User: The target is a STAS/SEC14 domain-containing protein from Brevundimonas.

Target sequence: MSDAPLPSGISDAPTAIRRLPGPRPDLLIFEVDARIHTADMAWMGATVSQAMEAFDRIDILLLIRRFEGATPGALFEPTALKAEAASILGVRRYVVVGAPAWAEAAITLGGWLSPVESQTFDAAEEIQARAWIDRP

Starting nanobody, numbered sequentially: DVQLQESGGGLVQAGGSLRLSCAASGSDSGFVAMGWWRQAPGKEREFVARIALFGGTALADSVKGRFTISIDSAENTLALQMNRLKPEDTAVYYCFAVNERSYWGQGTQVTVSS

Folding the sequences together gives this model.
Amino acid sequence: MSDAPLPSGISDAPTAIRRLPGPRPDLLIFEVDARIHTADMAWMGATVSQAMEAFDRIDILLLIRRFEGATPGALFEPTALKAEAASILGVRRYVVVGAPAWAEAAITLGGWLSPVESQTFDAAEEIQARAWIDRP
Amino acid sequence: DVQLQESGGGLVQAGGSLRLSCAASGSDSGFVAMGWWRQAPGKEREFVARIALFGGTALADSVKGRFTISIDSAENTLALQMNRLKPEDTAVYYCFAVNERSYWGQGTQVTVSS
């Protein structure tokens, strides 16, 4: 149990997922570089939900640096699942960079998020991915 | 090393319900997806339901509205709630989990009688 309640917001960034600075506030850039635990997904879900409350539509760029999957608890984390359900109306574009081939189909937002424009890119194609998500 | 064990199968009357569980054992394993497949006698194994990291849940058309995939309060126990069961749902149900390898359970028999 953490002793650090966080009303000021940013001091308890999760270990597997971090948010990177981006060129605009309605583009959320996340970096993944470890096995994803329940707390990582809860934090990401809350972050996405807050952004969807602040903006009409948002974009999400997911940068996979090291992919070791997620614990079963993380897959079913309820804050993240709620954010994913809301994404059909609140997310415009979703881009994944660097997912291993075996993970790509599972990592992309599936058919119930069909209005969301999504694309995958190889790790070497990060520049192309950033251009794609910023296209008019 | 990951091991998957299904439970909760059995015989049920048409219209009834069953809840399958899948316990995952093995420390340090991460997954990108978990779910359920089934195999009826003489037929190929068929997709039933899955949850995927960043991809939410998906169910086969034949079970939508009747089956729900979830996790029990223990983080390592995947569940499949099966309602309004039909004789066509009779099959061996397999739990699966995926990372760079695929893992399958031994299967649990579900038999739905008329």
């Amino acid at each position: 149990m953490s002793d650090a309640p966080l009303p000021s917001g940013i001091s308890d960034a999760p270990t597997a997922i971090r948010r990177l600075p981006g060129p605009r506030p309605d583009l959320l850039i996340f970096e993944v570089d470890a096995r994803i635990h329940t707390a990582d997904m809860a934090w990401m879900g809350a972050t996405v939900s807050q952004a969807m409350e602040a903006f009409d539509r948002i974009d999400i760029l997911l940068l996979i640096r090291r992919f070791e999957g997620a614990t079963p608890g993380a897959l079913f984390e309820p804050t993240a699942l709620k954010a994913e359900a809301a994404s059909i109306l609140g997310v415009r574009r979703y881009v994944v960079v660097g997912a291993p081939a075996w993970a790509e189909a599972a990592i992309t937002l599936g058919g119930w998020l069909s209005p969301v424009e999504s694309q995958t890119f190889d790790a070497a194609e990060e520049i192309q991915a950033r251009a794609w998500i910023d296209r008019p | 090393d990951v091991q998957l064990q299904e439970s909760g199968g059995g015989l049920v009357q048409a219209g009834g319900s069953l809840r399958l569980s899948c316990a995952a054992s093995g420390s340090d394993s991460g997954f990108v997806a978990m779910g359920w497949w089934r195999q009826a006698p003489g037929k190929e194994r068929e997709f039933v339901a899955r949850i995927a990291l960043f991809g939410g849940t998906a169910l086969a058309d034949s079970v939508k509205g009747r089956f729900t995939i979830s996790i029990d309060s223990a983080e390592n126990t995947l569940a499949l709630q099966m309602n309004r069961l039909k004789p066509e749902d009779t099959a061996v149900y397999y739990c699966f989990a995926v990372n760079e390898r695929s893992y399958w359970g031994q299967g649990t028999q579900v038999t739905v009688s008329s």

Expert: All structures and binding effects here are computed predictions, not laboratory measurements.

User: What does F31W do in the binder's CDR1?

Expert: F31 rests on target P72 and shares a backbone hydrogen bond with A70. The calculation favors the mutant, which becomes the working design. W31 keeps the same contacts, so they do not explain the gain.

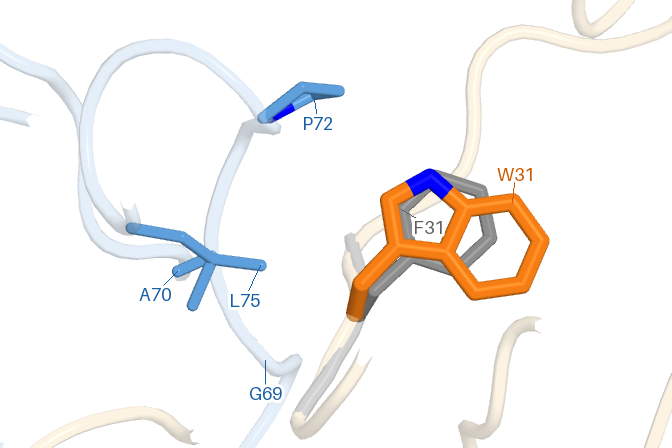
F31W near target G69, A70, P72 and L75, with the old side chain gray, the new orange and target residues blue. The close-ups each come from a single predicted structure, whose polar contacts are dashed; some don't hold up in repeat predictions, and the text doesn't count them.

User: What about G30R/T57S?

Expert: G30 grazes target R35 and E68 through A70, while T57 has no steady contact. This mutant is strongly disfavored. R30 lies against target R35 and E68, and S57 brushes L81 and W112. Repulsion between the arginines or lost glycine flexibility may hurt.

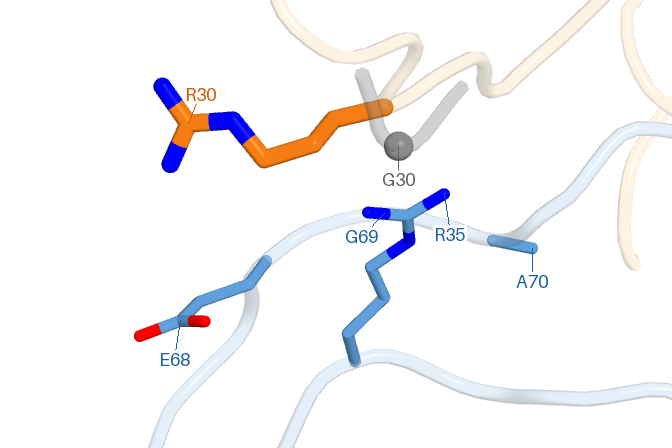
G30R beside target R35, E68, G69 and A70.

User: And G56N/E100W?

Expert: The G56 backbone hydrogen-bonds to target E84, and E100 in CDR3 meets target W102. The calculation strongly disfavors the pair and gives no reliable pose. Either larger side chain might crowd the interface.

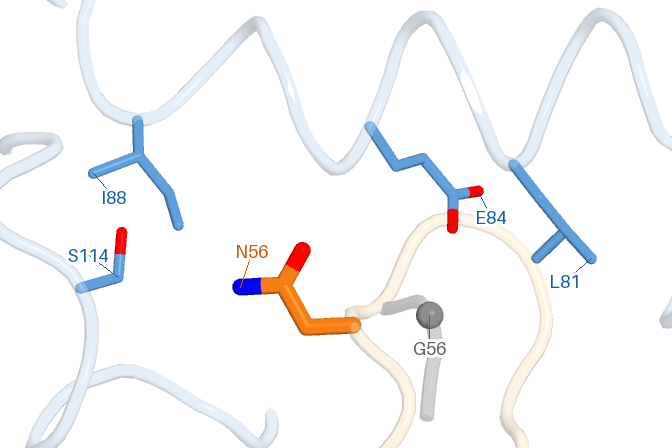
G56N with target L81, E84, I88 and S114.

User: How does V32L/N99L fare?

Expert: V32 nestles among target F67, W102, A103, A106 and I107, and N99 also touches W102. The mutant is heavily disfavored, with no dependable placement. Leucine may be too long for valine's niche, though N99L could contribute.

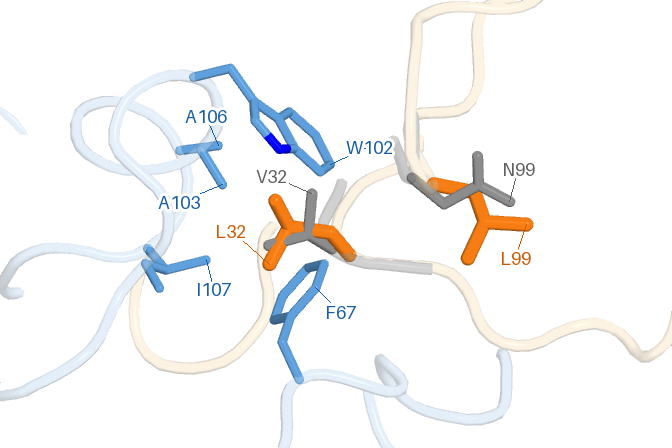
V32L/N99L amid target F67, W102, A103, A106 and I107.

User: What about V32L/L53P?

Expert: V32 fills that same niche, while L53 in CDR2 contacts target I36, M41, F67, A70 and L75. This pair is also strongly disfavored, and its pose is uncertain. Besides possible crowding from V32L, proline could distort CDR2 and sacrifice hydrophobic contact.

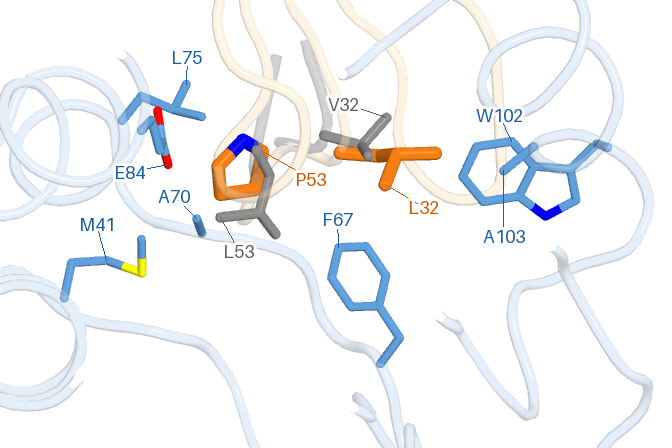
V32L/L53P near target M41, F67, L75 and W102.

User: What happens with W31P/A52I?

Expert: W31 touches target P72 and bonds to the A70 backbone, while binder A52 sits on target A106. The mutant is favored by the calculation and becomes the working design.

The pose shifts: P31 meets target L75 and F76, I52 reaches target A106 and I107, and binder G30 takes over the bond to A70. Binder M34 trades target P72 for F76 and binder W37 gains target L109, though binder V32 and I51 lose some contact. Proline may reshape CDR1 while isoleucine adds nonpolar surface, but their contributions cannot be separated.

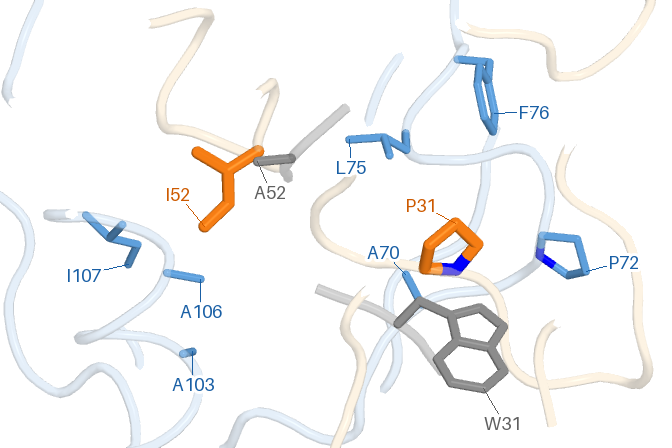
W31P/A52I with target P72, L75, F76, A106 and I107.

User: How about R50Q/A58T?

Expert: R50 hydrogen-bonds to the target backbone at A106, I107, L109 and G111, and A58 rests on target G110. The calculation disfavors this mutant. Both new residues only skim the target, and binder W37 and F47 lose target L109 and G110, respectively. Glutamine probably lacks arginine's reach toward those backbone carbonyls.

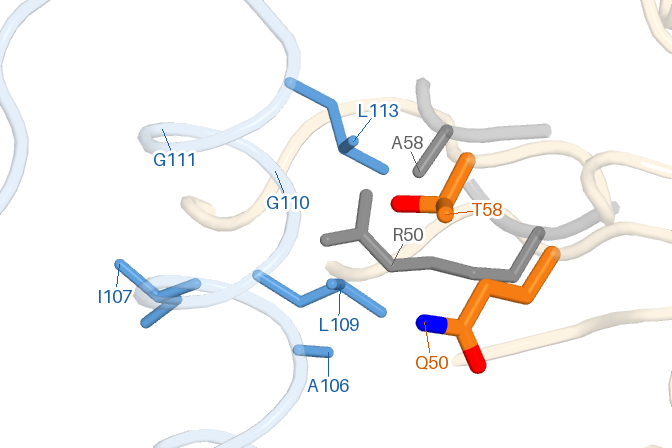
R50Q/A58T beside target A106, I107, L109, G110 and G111.

User: And S29Q/A33V?

Expert: S29 lightly touches target R35 and A70, and A33 grazes target L75 and A106. The pair is favored, so both edits join the working design. Q29 remains peripheral, but V33 settles against target W102 and A106, and binder I52 gains target W102 and W112. Better hydrophobic filling is plausible, although A33V is not tested alone.

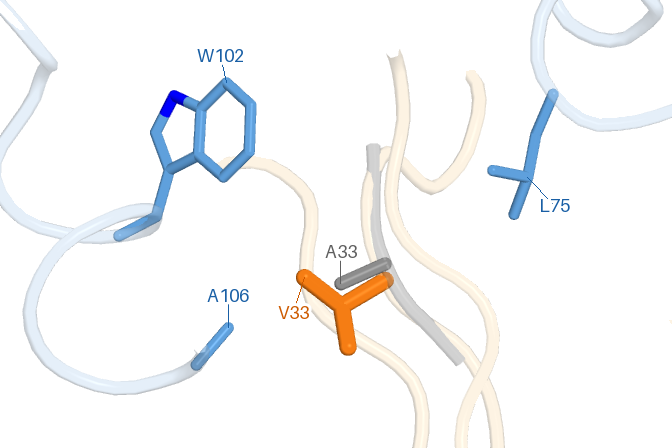
A33V with target L75, W102 and A106.

User: What does R50K/I52L do?

Expert: R50 now bonds to the target G111 backbone, and I52 contacts target W102, A106 and W112. The calculation disfavors the change. K50 bonds to the A106 backbone instead, L52 moves to target I107, and binder V33 loses W102. Charge and hydrophobicity are preserved, suggesting that side-chain shape matters.

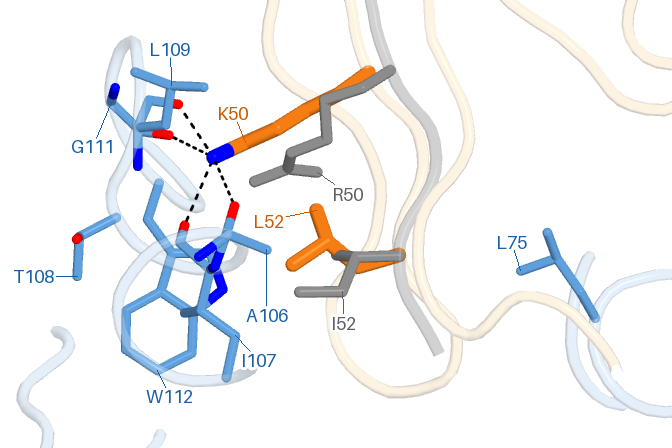
R50K/I52L near target A106, I107, G111 and W112.

User: What about V32A/G55N?

Expert: V32 lies against target F67 and W102, while G55 brushes target E84, W112 and L113. This mutant is disfavored. A32 keeps only W102, N55 meets target I107, and binder P31 loses target F76. Alanine may underfill the niche, or asparagine may displace CDR2.

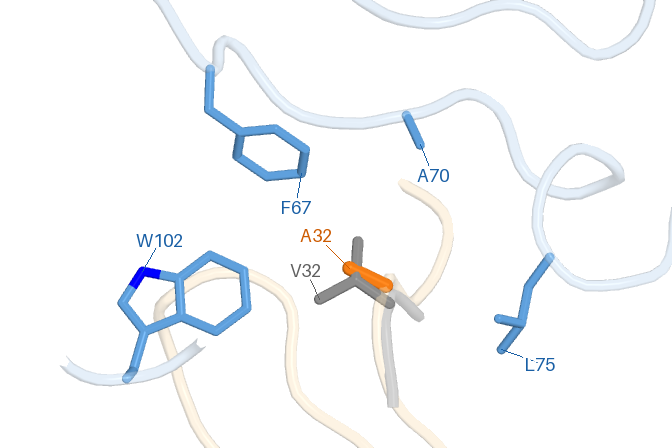
V32A among target F67, A70, L75 and W102.

User: How does Q29L/F54N do?

Expert: Q29 skims target R35 and E68 through A70. F54 sits among the target's I17, V32, I36, M41, M44 and L62, its backbone bonding to Y94. The calculation strongly disfavors the mutant, and no trustworthy pose emerges. A small polar amide probably suits that hydrophobic pocket poorly, though Q29L may share the cost.

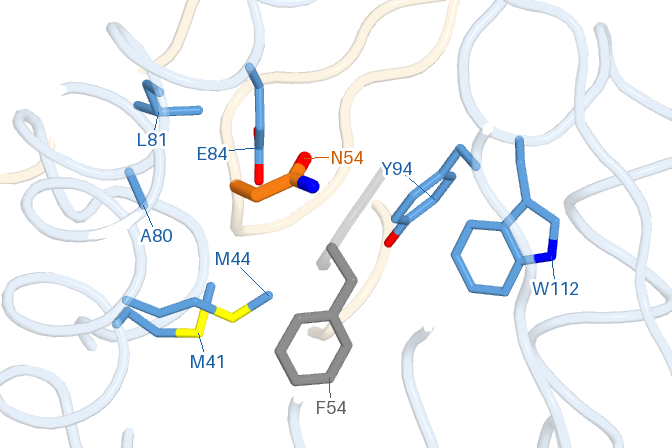
F54N laid onto the working design's pose, near target M41, M44 and Y94.

User: And Q29F alone?

Expert: Q29 has only those light contacts around target R35 and G69. The edit is disfavored. F29 leans on both, but binder V33 and I52 lose target W102, and binder R50 switches from target G111 to I107. Extra contact at the edge seems to disturb the center.

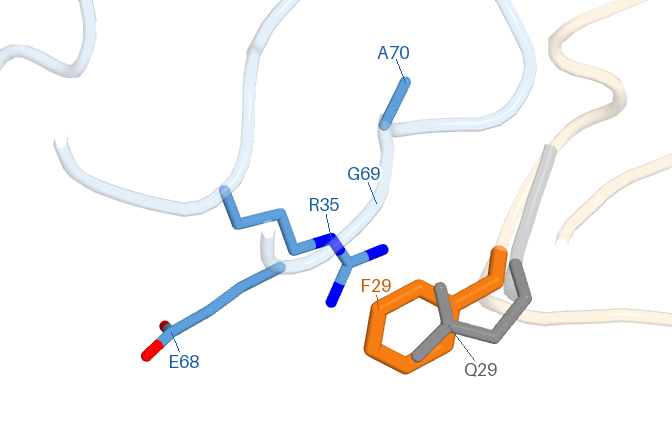
Q29F beside target R35, E68, G69 and A70.

User: What about V98T in CDR3?

Expert: V98 just reaches target W102. The calculation disfavors this edit. T98 engages W102 more fully, while binder V33 and I52 lose it. Those nonpolar side chains are probably better partners for the indole ring.

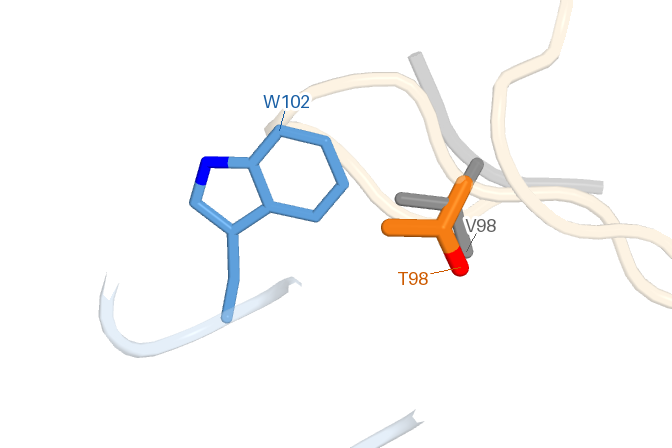
V98T next to target W102.

User: What comes of I51W/L53F?

Expert: I51 touches target L75, and L53 fits among target M41, F67, A74 and L75. The pair is disfavored by a wide margin and cannot be placed reliably. The aromatic rings may be too bulky despite the hydrophobic surroundings.

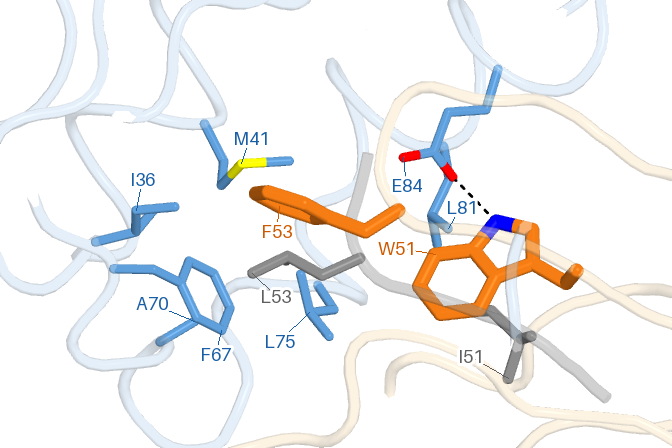
I51W/L53F with target I36, M41, F67, L75 and L81.

User: And D28W/A58S?

Expert: The D28 backbone bonds to target R35, and A58 grazes target L109 and G110. The calculation heavily disfavors this mutant. W28 keeps the bond and adds target P72, while S58 has no stable contact. Binder P31, V33 and F47 lose target F76, W102 and L109, respectively, suggesting a costly repositioning.

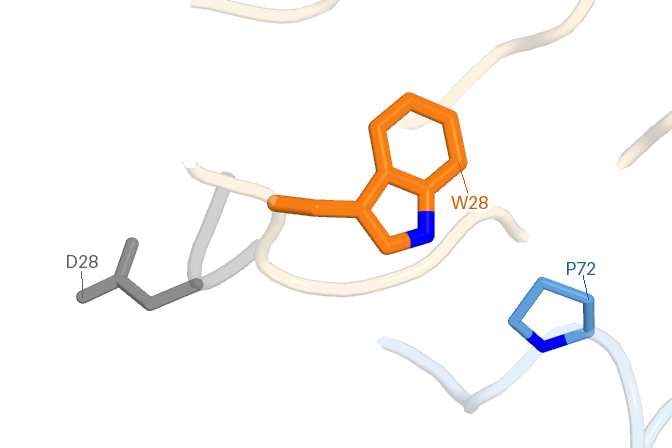
D28W near target P72, with the old binder laid onto the new pose.

User: How about I52N/F54L?

Expert: I52 contacts target W102, A106 and W112, and F54 occupies the pocket around target M41 and M44. The mutant is strongly disfavored, leaving its pose unresolved. Both edits reduce hydrophobic surface, which likely weakens the predicted grip of CDR2.

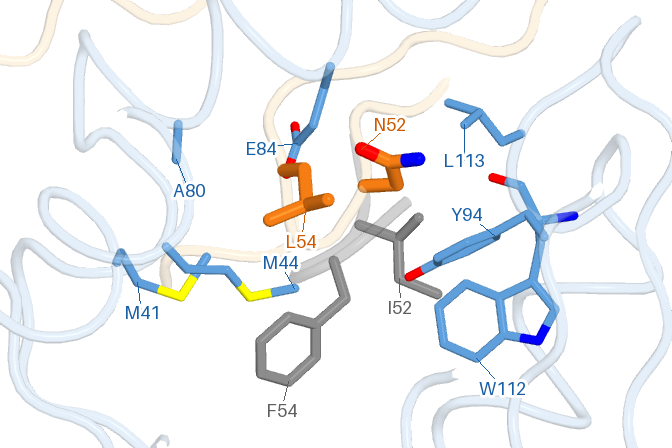
I52N/F54L laid onto the working design's pose, near target M41, M44, Y94 and W112.

User: What does S27Y/G30L do?

Expert: S27 brushes target P72, and G30 bonds backbone to backbone with target A70. The calculation strongly disfavors the pair, with no credible pose. That close backbone approach may need glycine, consistent with the G30R mutant, although neither isolates the position.

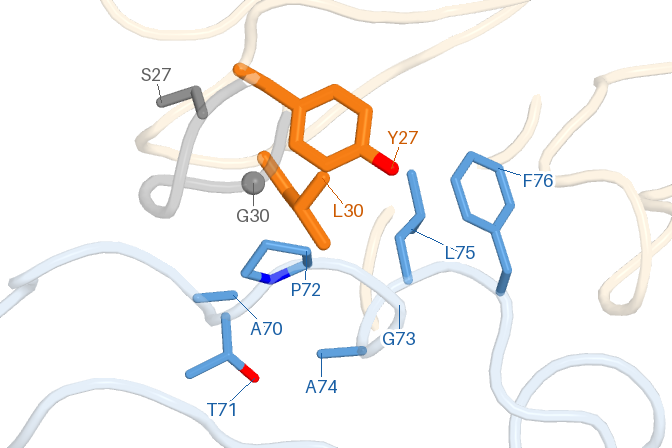
S27Y/G30L along target A70 through F76.

User: And D28I?

Expert: D28 bonds through its backbone to target R35. The edit is strongly disfavored, and the new contacts are uncertain. Aspartate may support the loop's shape or complement the charge of R35, either of which would also fit the D28W mutant.

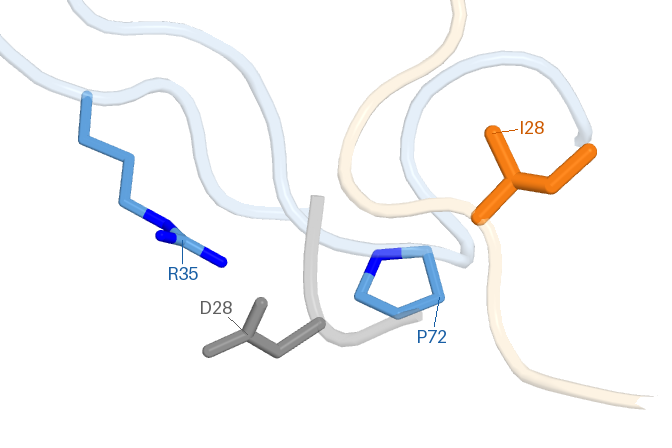
D28I laid onto the working design's pose, beside target R35 and P72.

User: Which design is best overall?

Expert: The working design carrying S29Q/F31P/A33V/A52I, which the calculation strongly favors over the start, with a confidently predicted interface.

Its sequence: DVQLQESGGGLVQAGGSLRLSCAASGSDQGPVVMGWWRQAPGKEREFVARIILFGGTALADSVKGRFTISIDSAENTLALQMNRLKPEDTAVYYCFAVNERSYWGQGTQVTVSS

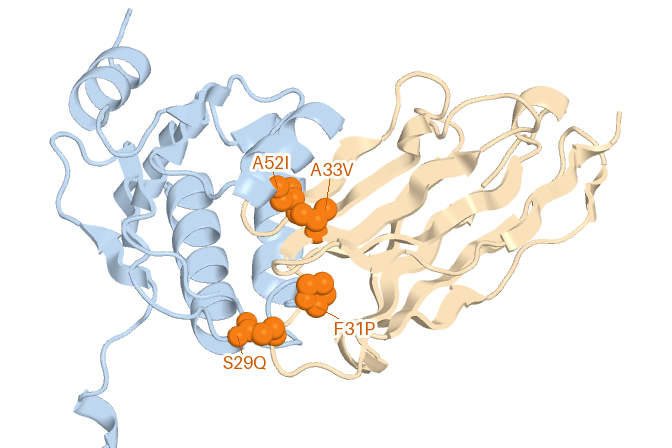
The whole complex, with the target pale blue, the binder pale orange and side chains changed from the start as orange spheres.

User: What does this target want from a binder?

Expert: The predictions favor closely fitted hydrophobic side chains. Binder F54 supplies an aromatic ring for the pocket around target M41 and M44, with L53 nearby. Branched V32, V33 and I52 on the binder gather around target W102, while binder P31, M34 and I51 cover the target's L75 and F76 patch. The framework extends this surface, with W37 and F47 on target L109, and I71, S73 and N76 on target F76.

Around that core, the predictions favor keeping binder D28 near target R35, G30 for the backbone bond to target A70, and R50 to reach the target backbone at G111. They disfavor extra bulk at binder positions 28 to 30, and mutants that resize V32, put aromatics at 51 and 53, or make 52 or 54 polar, although most of that evidence comes from paired edits.